A binder for this site on bacterial acetyl-coenzyme A synthetase has to cover exposed aromatic rings that lie among acidic side chains, on a surface that is part strand and part helix. The problem is to bury the rings while accommodating the charges beside them.

The target sequence is: MGLPSPQYDVDLLAPDGRPVEVGEQGQIVVRTDKRHPIGLFRGYYRNETLTNEAHHDGIYYTGDLAWKDEDGYFWFVGRADDVIKSSGYRIGPFEVESALMTHPAVVECAITGVPDEIRGQVVKATVILSNEYKDKAGEALVKTLQEHVKQVTAPYKYPRIIEFVDELPKTISGKIRRVAIREKDGSNPTKE

The starting design, a three-helix minibinder of 63 residues, is: QKSDAEYLREAHARFEEVDERTGGNKEALRREAFRLARELRREGVPYRMASMLLTMFLNYINQ

Folding the sequences together gives this model.
């Protein structure tokens, strides 16, 4: 009979390494020791080939950002390396993606940053439309989706560029390949 | 049955009601934000959508 599964000590840390308070954003980390080697942390697969850089001083930094509620449950915000810096704002793609997906026109989307001379980056949404909206692709729908995001999030967070596509580039596992989207955008940048 | 969008709209309205009623009391708003997010999940709203709305509420509170 084996022992119960080890419990990992999972927490949210601020950039300065202190535990966050309820309602404060932090990075999800796993505290490890000799009894709980990082190799026993099952089910976490994102960027594991780079874990040596992410694991130091007995702490594995997952790169996932979240809030913690009073009961200790985590609420995902996005990836630390996916944050878009636009006009001094830090914009999480997850929030923008989720806002777009509340509109009936959007089946799936990917949010990326596109270089911009004035703002540093601007938010771009690459969107798969529902069948009902496919014949309505155009400038009017772009403005409708932009206004929707402003209303659901904030006026500065809307995607200044929206592109409608039939499919999104994906890994074998089905994850959206944002790097591929960024590479296409880098060879053909567009203005707001 | 209500759509996900209807659930989100109702949750947003309830958050605004607490904001008005409490004069923007941050602790009350934070408590309500988490309560609403959990409620959306219980109603079957996808985790991503509930977490998005929670993030919007918390960003509002923390500004």
């Amino acid at each position: 009979m084996g022992l119960p599964s080890p419990q990992y000590d999972v927490d949210l840390l601020a950039p300065d390494g202190r535990p966050v308070e309820v309602g404060e954003q932090g990075q999800i980390v796993v505290r490890t020791d000799k009894r709980h080697p990082i190799g026993l942390f099952r089910g976490y697969y994102r960027n594991e080939t780079l874990t040596n850089e992410a694991h130091h001083d007995g702490i594995y930094y997952t790169g996932d950002l979240a809030w913690k509620d009073e009961d200790g449950y985590f609420w995902f915000v996005g990836r630390a390396d996916d944050v878009i810096k636009s006009s001094g704002y830090r914009i999480g793609p997850f929030e923008v993606e989720s806002a777009l997906m509340t509109h009936p026109a959007v089946v799936e989307c990917a949010i990326t940053g596109v270089p911009d001379e004035i703002r540093g980056q601007v938010v771009k949404a690459t969107v798969i439309l529902s069948n009902e909206y496919k014949d309505k692709a155009g400038e009017a729908l772009v403005k409708t989706l932009q206004e929707h995001v402003k209303q659901v999030t904030a006026p500065y967070k809307y995607p200044r560029i929206i592109e409608f596509v039939d499919e999104l580039p994906k890994t074998i596992s089905g994850k959206i390949r944002r790097v591929a989207i960024r590479e296409k955008d880098g060879s053909n940048p567009t203005k707001e | 049955q209500k759509s996900d969008a209807e659930y989100l709209r109702e949750a947003h309205a309830r958050f605004e009601e607490v904001d008005e009623r409490t004069g923007g009391n941050k602790e009350a708003l934070r408590r309500e934000a988490f309560r609403l997010a959990r409620e959306l999940r219980r109603e079957g709203v996808p985790y991503r959508m509930a977490s998005m709305l929670l993030t919007m509420f918390l960003n509002y509170i923390n500004q």

All structures here, and all verdicts on whether binding rises or falls, come from computation rather than measurement. Each step alters the best design so far, called the reference. Residues with three-letter names belong to the target unless marked as the binder's, while spelled-out names are always the binder's.

## Step 1: positions 16, 38, 43 and 47

The swaps are glutamate 16 to arginine, arginine 38 to lysine, glutamate 43 to arginine and tyrosine 47 to histidine. Neither glutamate has a steady contact. Arginine 38 pairs with Asp69 and lies on Trp75, while the tyrosine covers Trp75 and Phe76.

The variant is predicted to bind more tightly and becomes the reference. Lysine forms salt bridges with Glu70 and Asp71, and histidine keeps the tyrosine's hydrogen bond to the Phe76 backbone. Reaching further into the acidic loop may help.

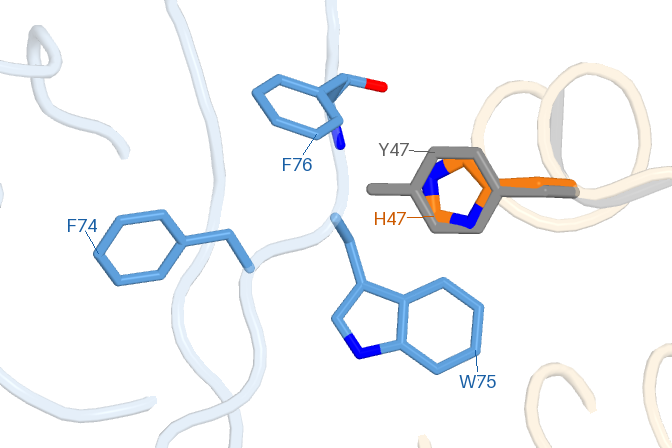
Tyrosine 47 to histidine beside Phe74, Trp75 and Phe76, with the old binder overlaid on the new pose (old side chain gray, new orange, target residues blue). These views use one predicted model apiece and draw its polar contacts as dashes; only those that persist from model to model count as bonds in the text.

## Step 2: positions 5 and 55

This step changes alanine 5 to leucine and threonine 55 to valine. The alanine has no steady contact, and the threonine hydrogen-bonds to Trp67.

With these swaps, the computed verdict is severe impairment, so the reference stands. Leucine reaches Met101 and Val107, and valine trades Trp67 for Val77. Either the lost bond or a repositioned first helix could be responsible.

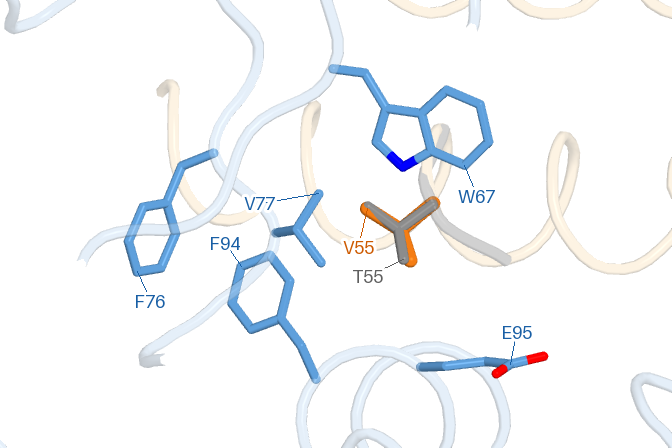
Threonine 55 to valine near Trp67, Val77 and Phe94.

## Step 3: positions 9, 51, 53 and 59

The swaps are arginine 9 to glutamate, serine 51 to alanine, leucine 53 to glutamine and asparagine 59 to aspartate. Arginine rests on Thr102 and Pro104. The other three hydrogen-bond, respectively, to the Phe76 backbone, to Ser98 (through the binder's backbone) and to Glu95.

The predicted interface is much worse than the reference's. Positions 9 and 53 disengage, and alanine meets Phe94 but has no hydroxyl for Phe76. Aspartate pairs with Lys157 yet sits near Glu95, so repulsion may compound the lost bonds.

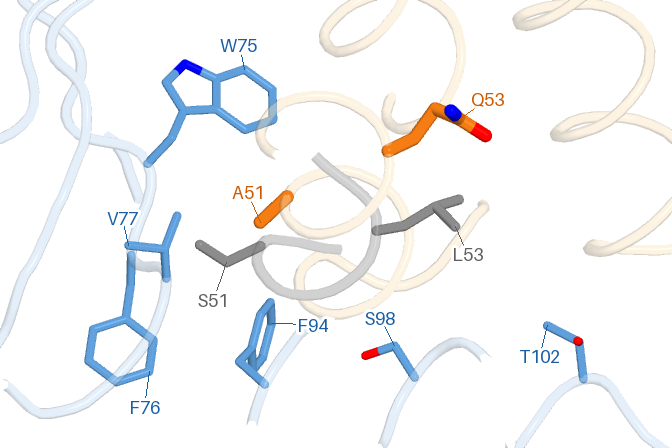
Serine 51 to alanine and leucine 53 to glutamine near Phe76, Phe94 and Ser98.

## Step 4: positions 38 and 47

Changing lysine 38 to arginine and histidine 47 to tyrosine restores two starting residues. The lysine pairs with Glu70 and Asp71, and the histidine touches Trp75 and the Phe76 backbone.

The complex is expected to be weaker, and the reference stays. Tyrosine adds a bond to the Phe74 backbone, but arginine pairs only with Asp69. Since arginines 16 and 43 remain, the lysine and histidine appear useful as a pair in their own right.

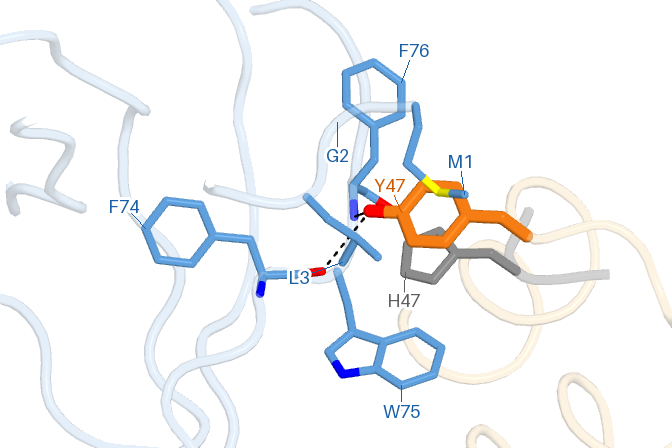
Histidine 47 to tyrosine near Phe74, Trp75 and Phe76.

## Step 5: positions 12, 54 and 55

The swaps are histidine 12 to valine, leucine 54 to valine and threonine 55 to valine. The old residues touch Val152, Trp75 and Trp67, respectively.

The modelled verdict is improvement, and all three carry forward. Valine 12 only grazes Thr102, but valine 54 spans Trp67 and Trp75, and valine 55 nestles against Val77, Phe94 and Glu95. Valine 55 also featured in step 2, so its value probably depends on the accompanying swaps, perhaps on valine 54 taking over Trp67.

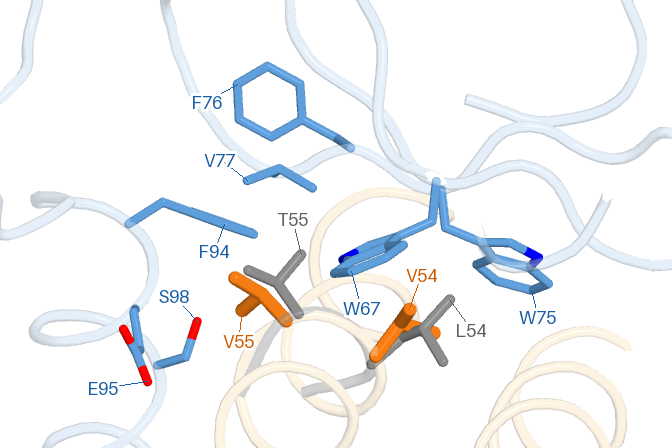
Threonine 55 to valine and leucine 54 to valine among Trp67, Trp75, Val77 and Phe94.

## Step 6: positions 38 and 52

This step changes lysine 38 to glycine and methionine 52 to asparagine. Lysine now pairs with Asp69 and Asp71, while methionine stretches across Phe94, Glu97, Ser98 and Met101.

The predicted interface is far poorer, and both swaps are dropped. Glycine merely brushes Trp75. Asparagine bonds to the Val77 backbone and, of methionine's partners, keeps only Phe94. The lost salt bridges and lost nonpolar reach are both plausible costs.

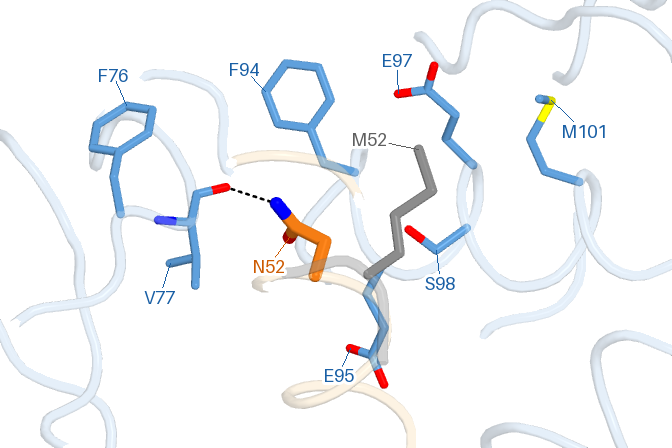
Methionine 52 to asparagine near Val77, Phe94, Ser98 and Met101.

## Step 7: positions 37, 47, 62 and 63

The swaps are alanine 37 to arginine, histidine 47 to asparagine, asparagine 62 to serine and glutamine 63 to arginine. Alanine sits against Trp75. The others make only glancing contact, with Met1 and Gly2, Trp67 and Thr153, respectively.

Binding is predicted to be far weaker than the reference's, and the model cannot place this variant reliably. Arginine may be too large for the alanine's space, but there are no dependable contacts to support that.

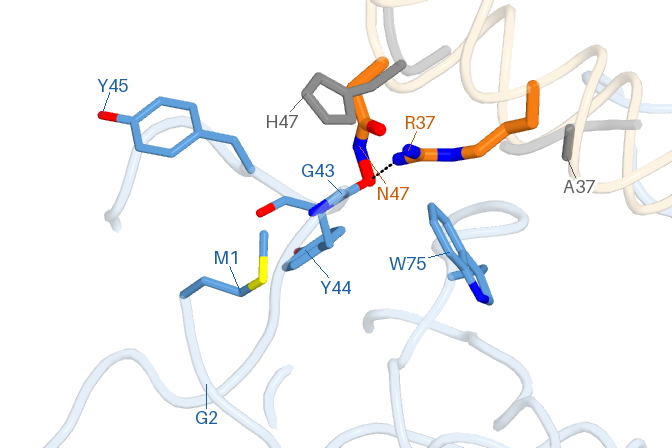
Histidine 47 to asparagine and alanine 37 to arginine, with Met1, Gly2 and Trp75.

## Step 8: positions 12 and 56

Here the swaps are valine 12 to leucine and methionine 56 to isoleucine. Valine skims Thr102, and methionine contacts Ser98, Ala99, Thr102 and Val152.

The computed verdict is improvement, making this the reference. Leucine settles onto Thr102, while isoleucine keeps Ser98 and Val152. The pair may divide this surface more snugly, with a less flexible side chain at 56.

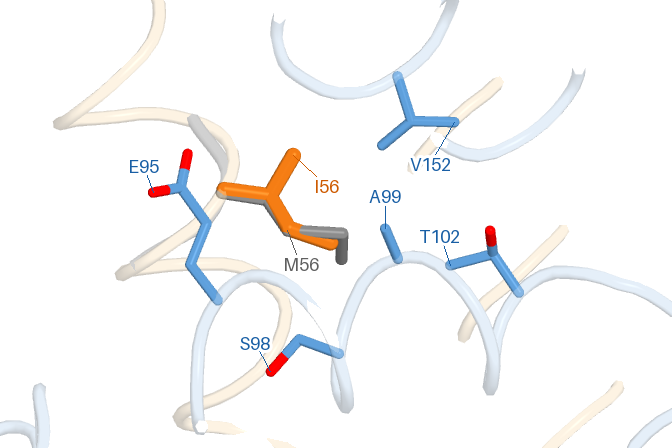
Methionine 56 to isoleucine near Ser98, Thr102 and Val152.

## Step 9: positions 34 and 55

This step changes phenylalanine 34 to tyrosine and valine 55 to leucine. The ring lies against Trp67, Asp69 and Trp75, and valine against Val77, Phe94 and Glu95.

The predicted interface falls far below the reference's. Tyrosine hydrogen-bonds to Trp67, and leucine exchanges Val77 for Trp67. Binder Leu8 leaves Thr102 and binder Ile56 leaves Val152, suggesting that the added bulk unsettles the fit.

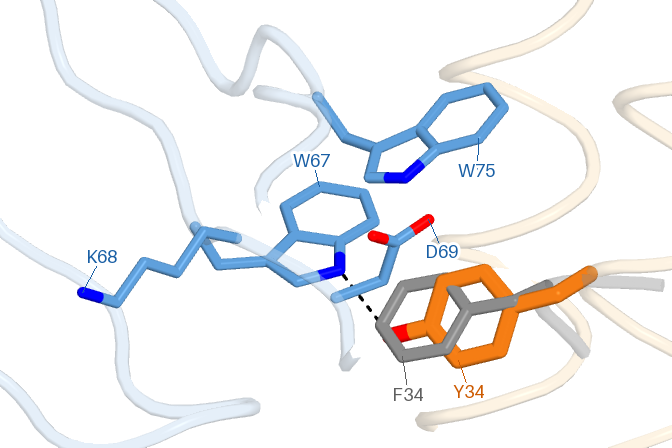
Phenylalanine 34 to tyrosine beside Trp67, Asp69 and Trp75.

## Step 10: positions 54 and 55

Valine 54 to leucine and valine 55 to threonine restore the starting pair. The first valine spans both tryptophans, and the second meets Val77, Phe94 and Glu95.

The complex is expected to be much weaker, so the valines stay. Threonine regains its Trp67 bond but lacks the Val77 and Glu95 contacts, and binder Leu8 leaves the target helix. This isolates the valine pair, whose compact nonpolar packing seems worth more than the bond.

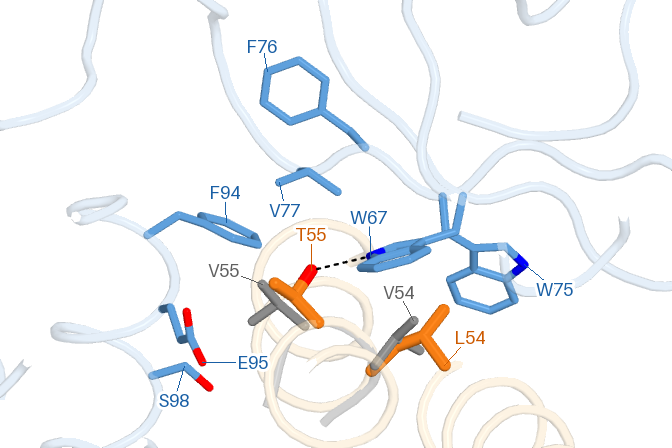
Valine 55 to threonine and valine 54 to leucine among Trp67, Trp75, Val77 and Phe94.

## Step 11: positions 52, 56 and 62

The swaps are methionine 52 to valine, isoleucine 56 to leucine and asparagine 62 to glutamine. Methionine reaches from Phe94 to Met101, isoleucine touches Ser98 and Val152, and asparagine grazes Trp67.

The modelled verdict is heavy impairment, leaving the reference unchanged. Valine reaches only Val77 and Phe94, leucine gives up Val152 for other neighbors, and glutamine has no stable partner. As in step 6, a shorter residue 52 may leave the target helix poorly covered.

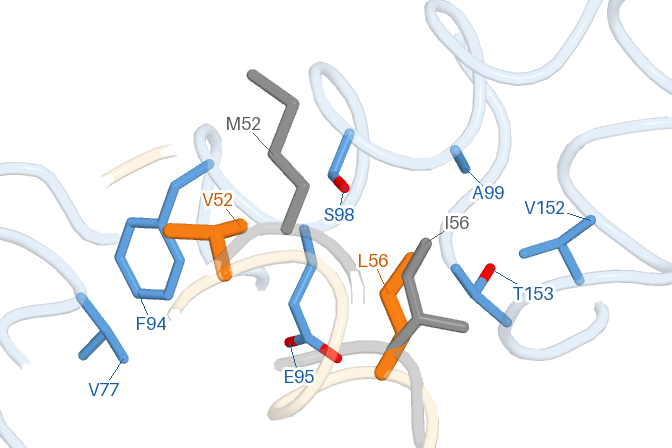
Isoleucine 56 to leucine and methionine 52 to valine near Phe94, Ser98 and Val152.

## Step 12: positions 9, 48 and 56

The swaps are arginine 9 to histidine, arginine 48 to tyrosine and isoleucine 56 to valine. Arginine 9 rests on Thr102 and Pro104, and isoleucine on Ser98 and Val152. Arginine 48 lies on Phe94 and pairs with Glu97, despite nearby Arg178.

The predicted interface is much worse than the reference's. Histidine and valine retain their predecessors' partners, but tyrosine scarcely meets Phe94. The missing Glu97 salt bridge is a likely contributor.

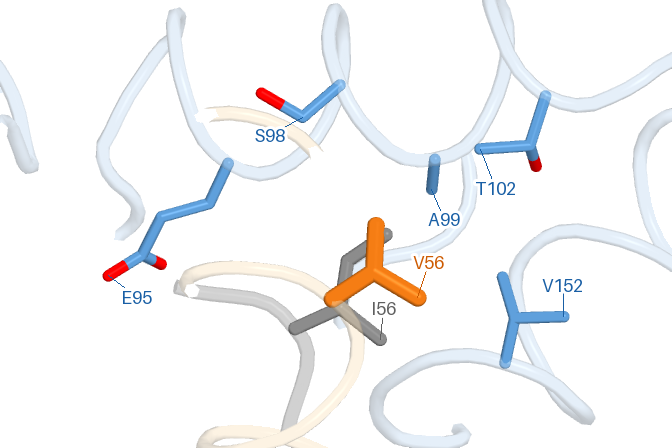
Isoleucine 56 to valine near Ser98 and Val152.

## Step 13: positions 38 and 63

This step changes lysine 38 to tyrosine and glutamine 63 to methionine. Lysine pairs with Asp69 and Asp71, and glutamine skims Thr153, Ala154 and Lys157.

The variant is predicted to bind far less tightly and is set aside. Methionine remains peripheral. Tyrosine keeps Trp75 and hydrogen-bonds to Asp69, but a neutral hydroxyl probably cannot replace two salt bridges.

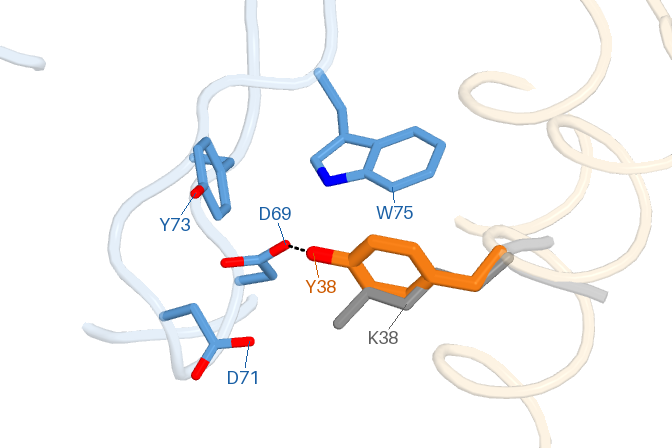
Lysine 38 to tyrosine beside Asp69, Asp71 and Trp75.

## Step 14: positions 41 and 56

The swaps are arginine 41 to leucine and isoleucine 56 to glutamine. Arginine lies on Trp75, and isoleucine on Ser98 and Val152.

The computed verdict is severe impairment, so neither is kept. Leucine still touches Trp75. Glutamine bonds to Ser98 but abandons Val152, and the binder's first helix loses contacts with Met101, Thr102 and Pro104. A polar residue may suit this partly nonpolar spot poorly.

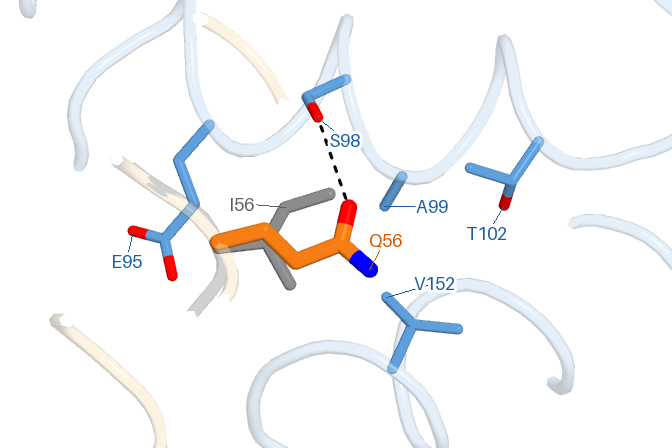
Isoleucine 56 to glutamine near Ser98, Thr102 and Val152.

## Step 15: positions 8, 50 and 54

The swaps are leucine 8 to asparagine, alanine 50 to glutamine and valine 54 to alanine. Leucine covers Met101 and Thr102, alanine grazes Trp75, and valine spans both tryptophans.

The predicted interface is far poorer than the reference's. The binder shifts, and all three new residues make only faint contact. Removing nonpolar packing on both sides of the site plausibly loosens it.

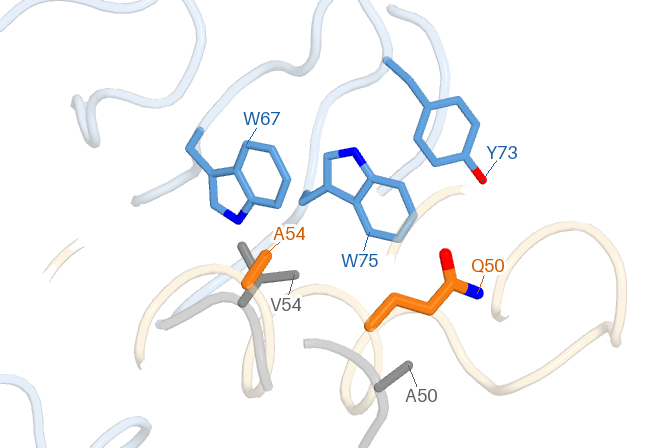
Valine 54 to alanine and alanine 50 to glutamine near Trp67, Tyr73 and Trp75.

## Step 16: positions 34, 48 and 58

The swaps are phenylalanine 34 to methionine, arginine 48 to glutamine and leucine 58 to phenylalanine. The old ring touches Asp69 and both tryptophans, arginine engages Phe94 and Glu97, and leucine rests on Trp67.

The complex is expected to be much weaker, and the reference holds. Methionine misses Trp75, and glutamine loses the salt bridge and most contact with Phe94. These losses may outweigh the new ring's reach to Gly23 and Gln25.

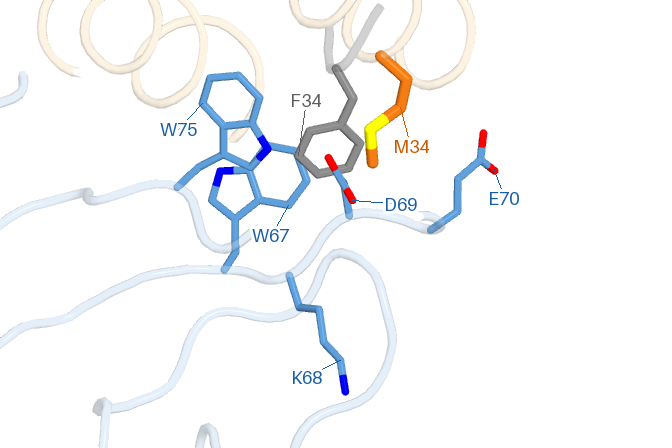
Phenylalanine 34 to methionine beside Trp67, Asp69 and Trp75.

## Step 17: positions 50 and 58

This step changes alanine 50 to arginine and leucine 58 to alanine. The old residues graze Trp75 and rest on Trp67, respectively.

The modelled verdict is heavy impairment, and both are dropped. Arginine lies on Trp75 while binder Arg41 and His47 leave it, suggesting competition for the ring. Alanine still touches Trp67, though with less surface to offer.

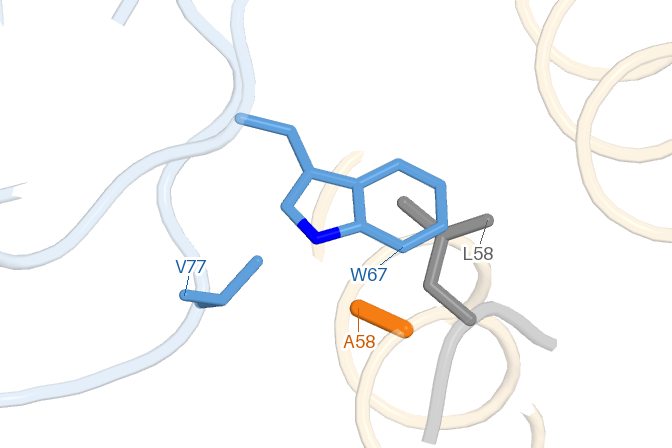
Leucine 58 to alanine near Trp67 and Val77.

## Step 18: positions 34, 47, 48 and 52

The swaps are phenylalanine 34 to tyrosine, histidine 47 to tryptophan, arginine 48 to phenylalanine and methionine 52 to serine. The old ring spans both tryptophans, and histidine touches Trp75 and bonds to the Phe74 backbone. Arginine pairs with Glu97, and methionine reaches from Phe94 to Met101.

The predicted interface is far worse than the reference's. Tyrosine moves from Trp75 toward Val22 and Gly23, tryptophan covers Trp75 and Phe76 without the backbone bond, and positions 48 and 52 keep only Phe94. Larger rings apparently do not make up for the lost polar contacts and reach.

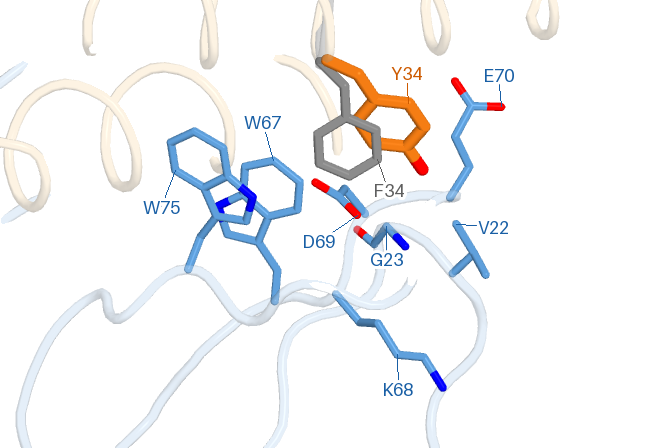
Phenylalanine 34 to tyrosine near Val22, Gly23, Trp67 and Trp75.

## What the predictions favor

The best design comes from step 8 and includes the gains of steps 1 and 5. It has a confidently modelled interface and is predicted to bind far better than the start.

Its sequence is: QKSDAEYLREALARFREVDERTGGNKEALRREAFRLAKELRRRGVPHRMASMLVVIFLNYINQ

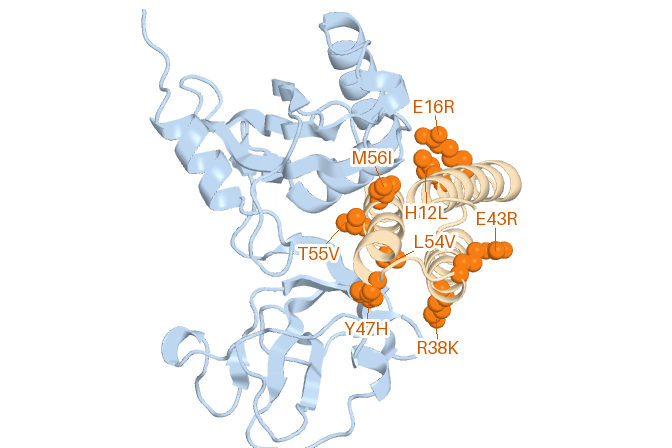
The final complex, with the target pale blue, the binder pale orange and side chains that differ from the start as orange spheres.

Because swaps came in groups, single-position preferences are inferences. The predictions favor a closely fitted nonpolar center: binder Phe34 and Val54 across Trp67 and Trp75, binder Leu58 on Trp67, and binder Val55 against Val77 and Phe94. Along the target helix they favor a long methionine at 52, isoleucine at 56 reaching Val152, and leucines at 8 and 12 around Thr102.

At the edges, they favor lysine 38 for Asp69 and Asp71 and arginine 48 for Glu97. Histidine 47 and serine 51 supply bonds to the target's backbone, and asparagine 59 a neutral partner for Glu95.

They disfavor designs that remove those positive charges, put an acid beside Glu95, shorten residue 52, or crowd Trp75 from positions 37 and 50. Trading nonpolar packing for a new hydrogen bond also fares poorly in the models, and many weaker variants share a warning sign: binder Leu8 slips off Met101 or Thr102.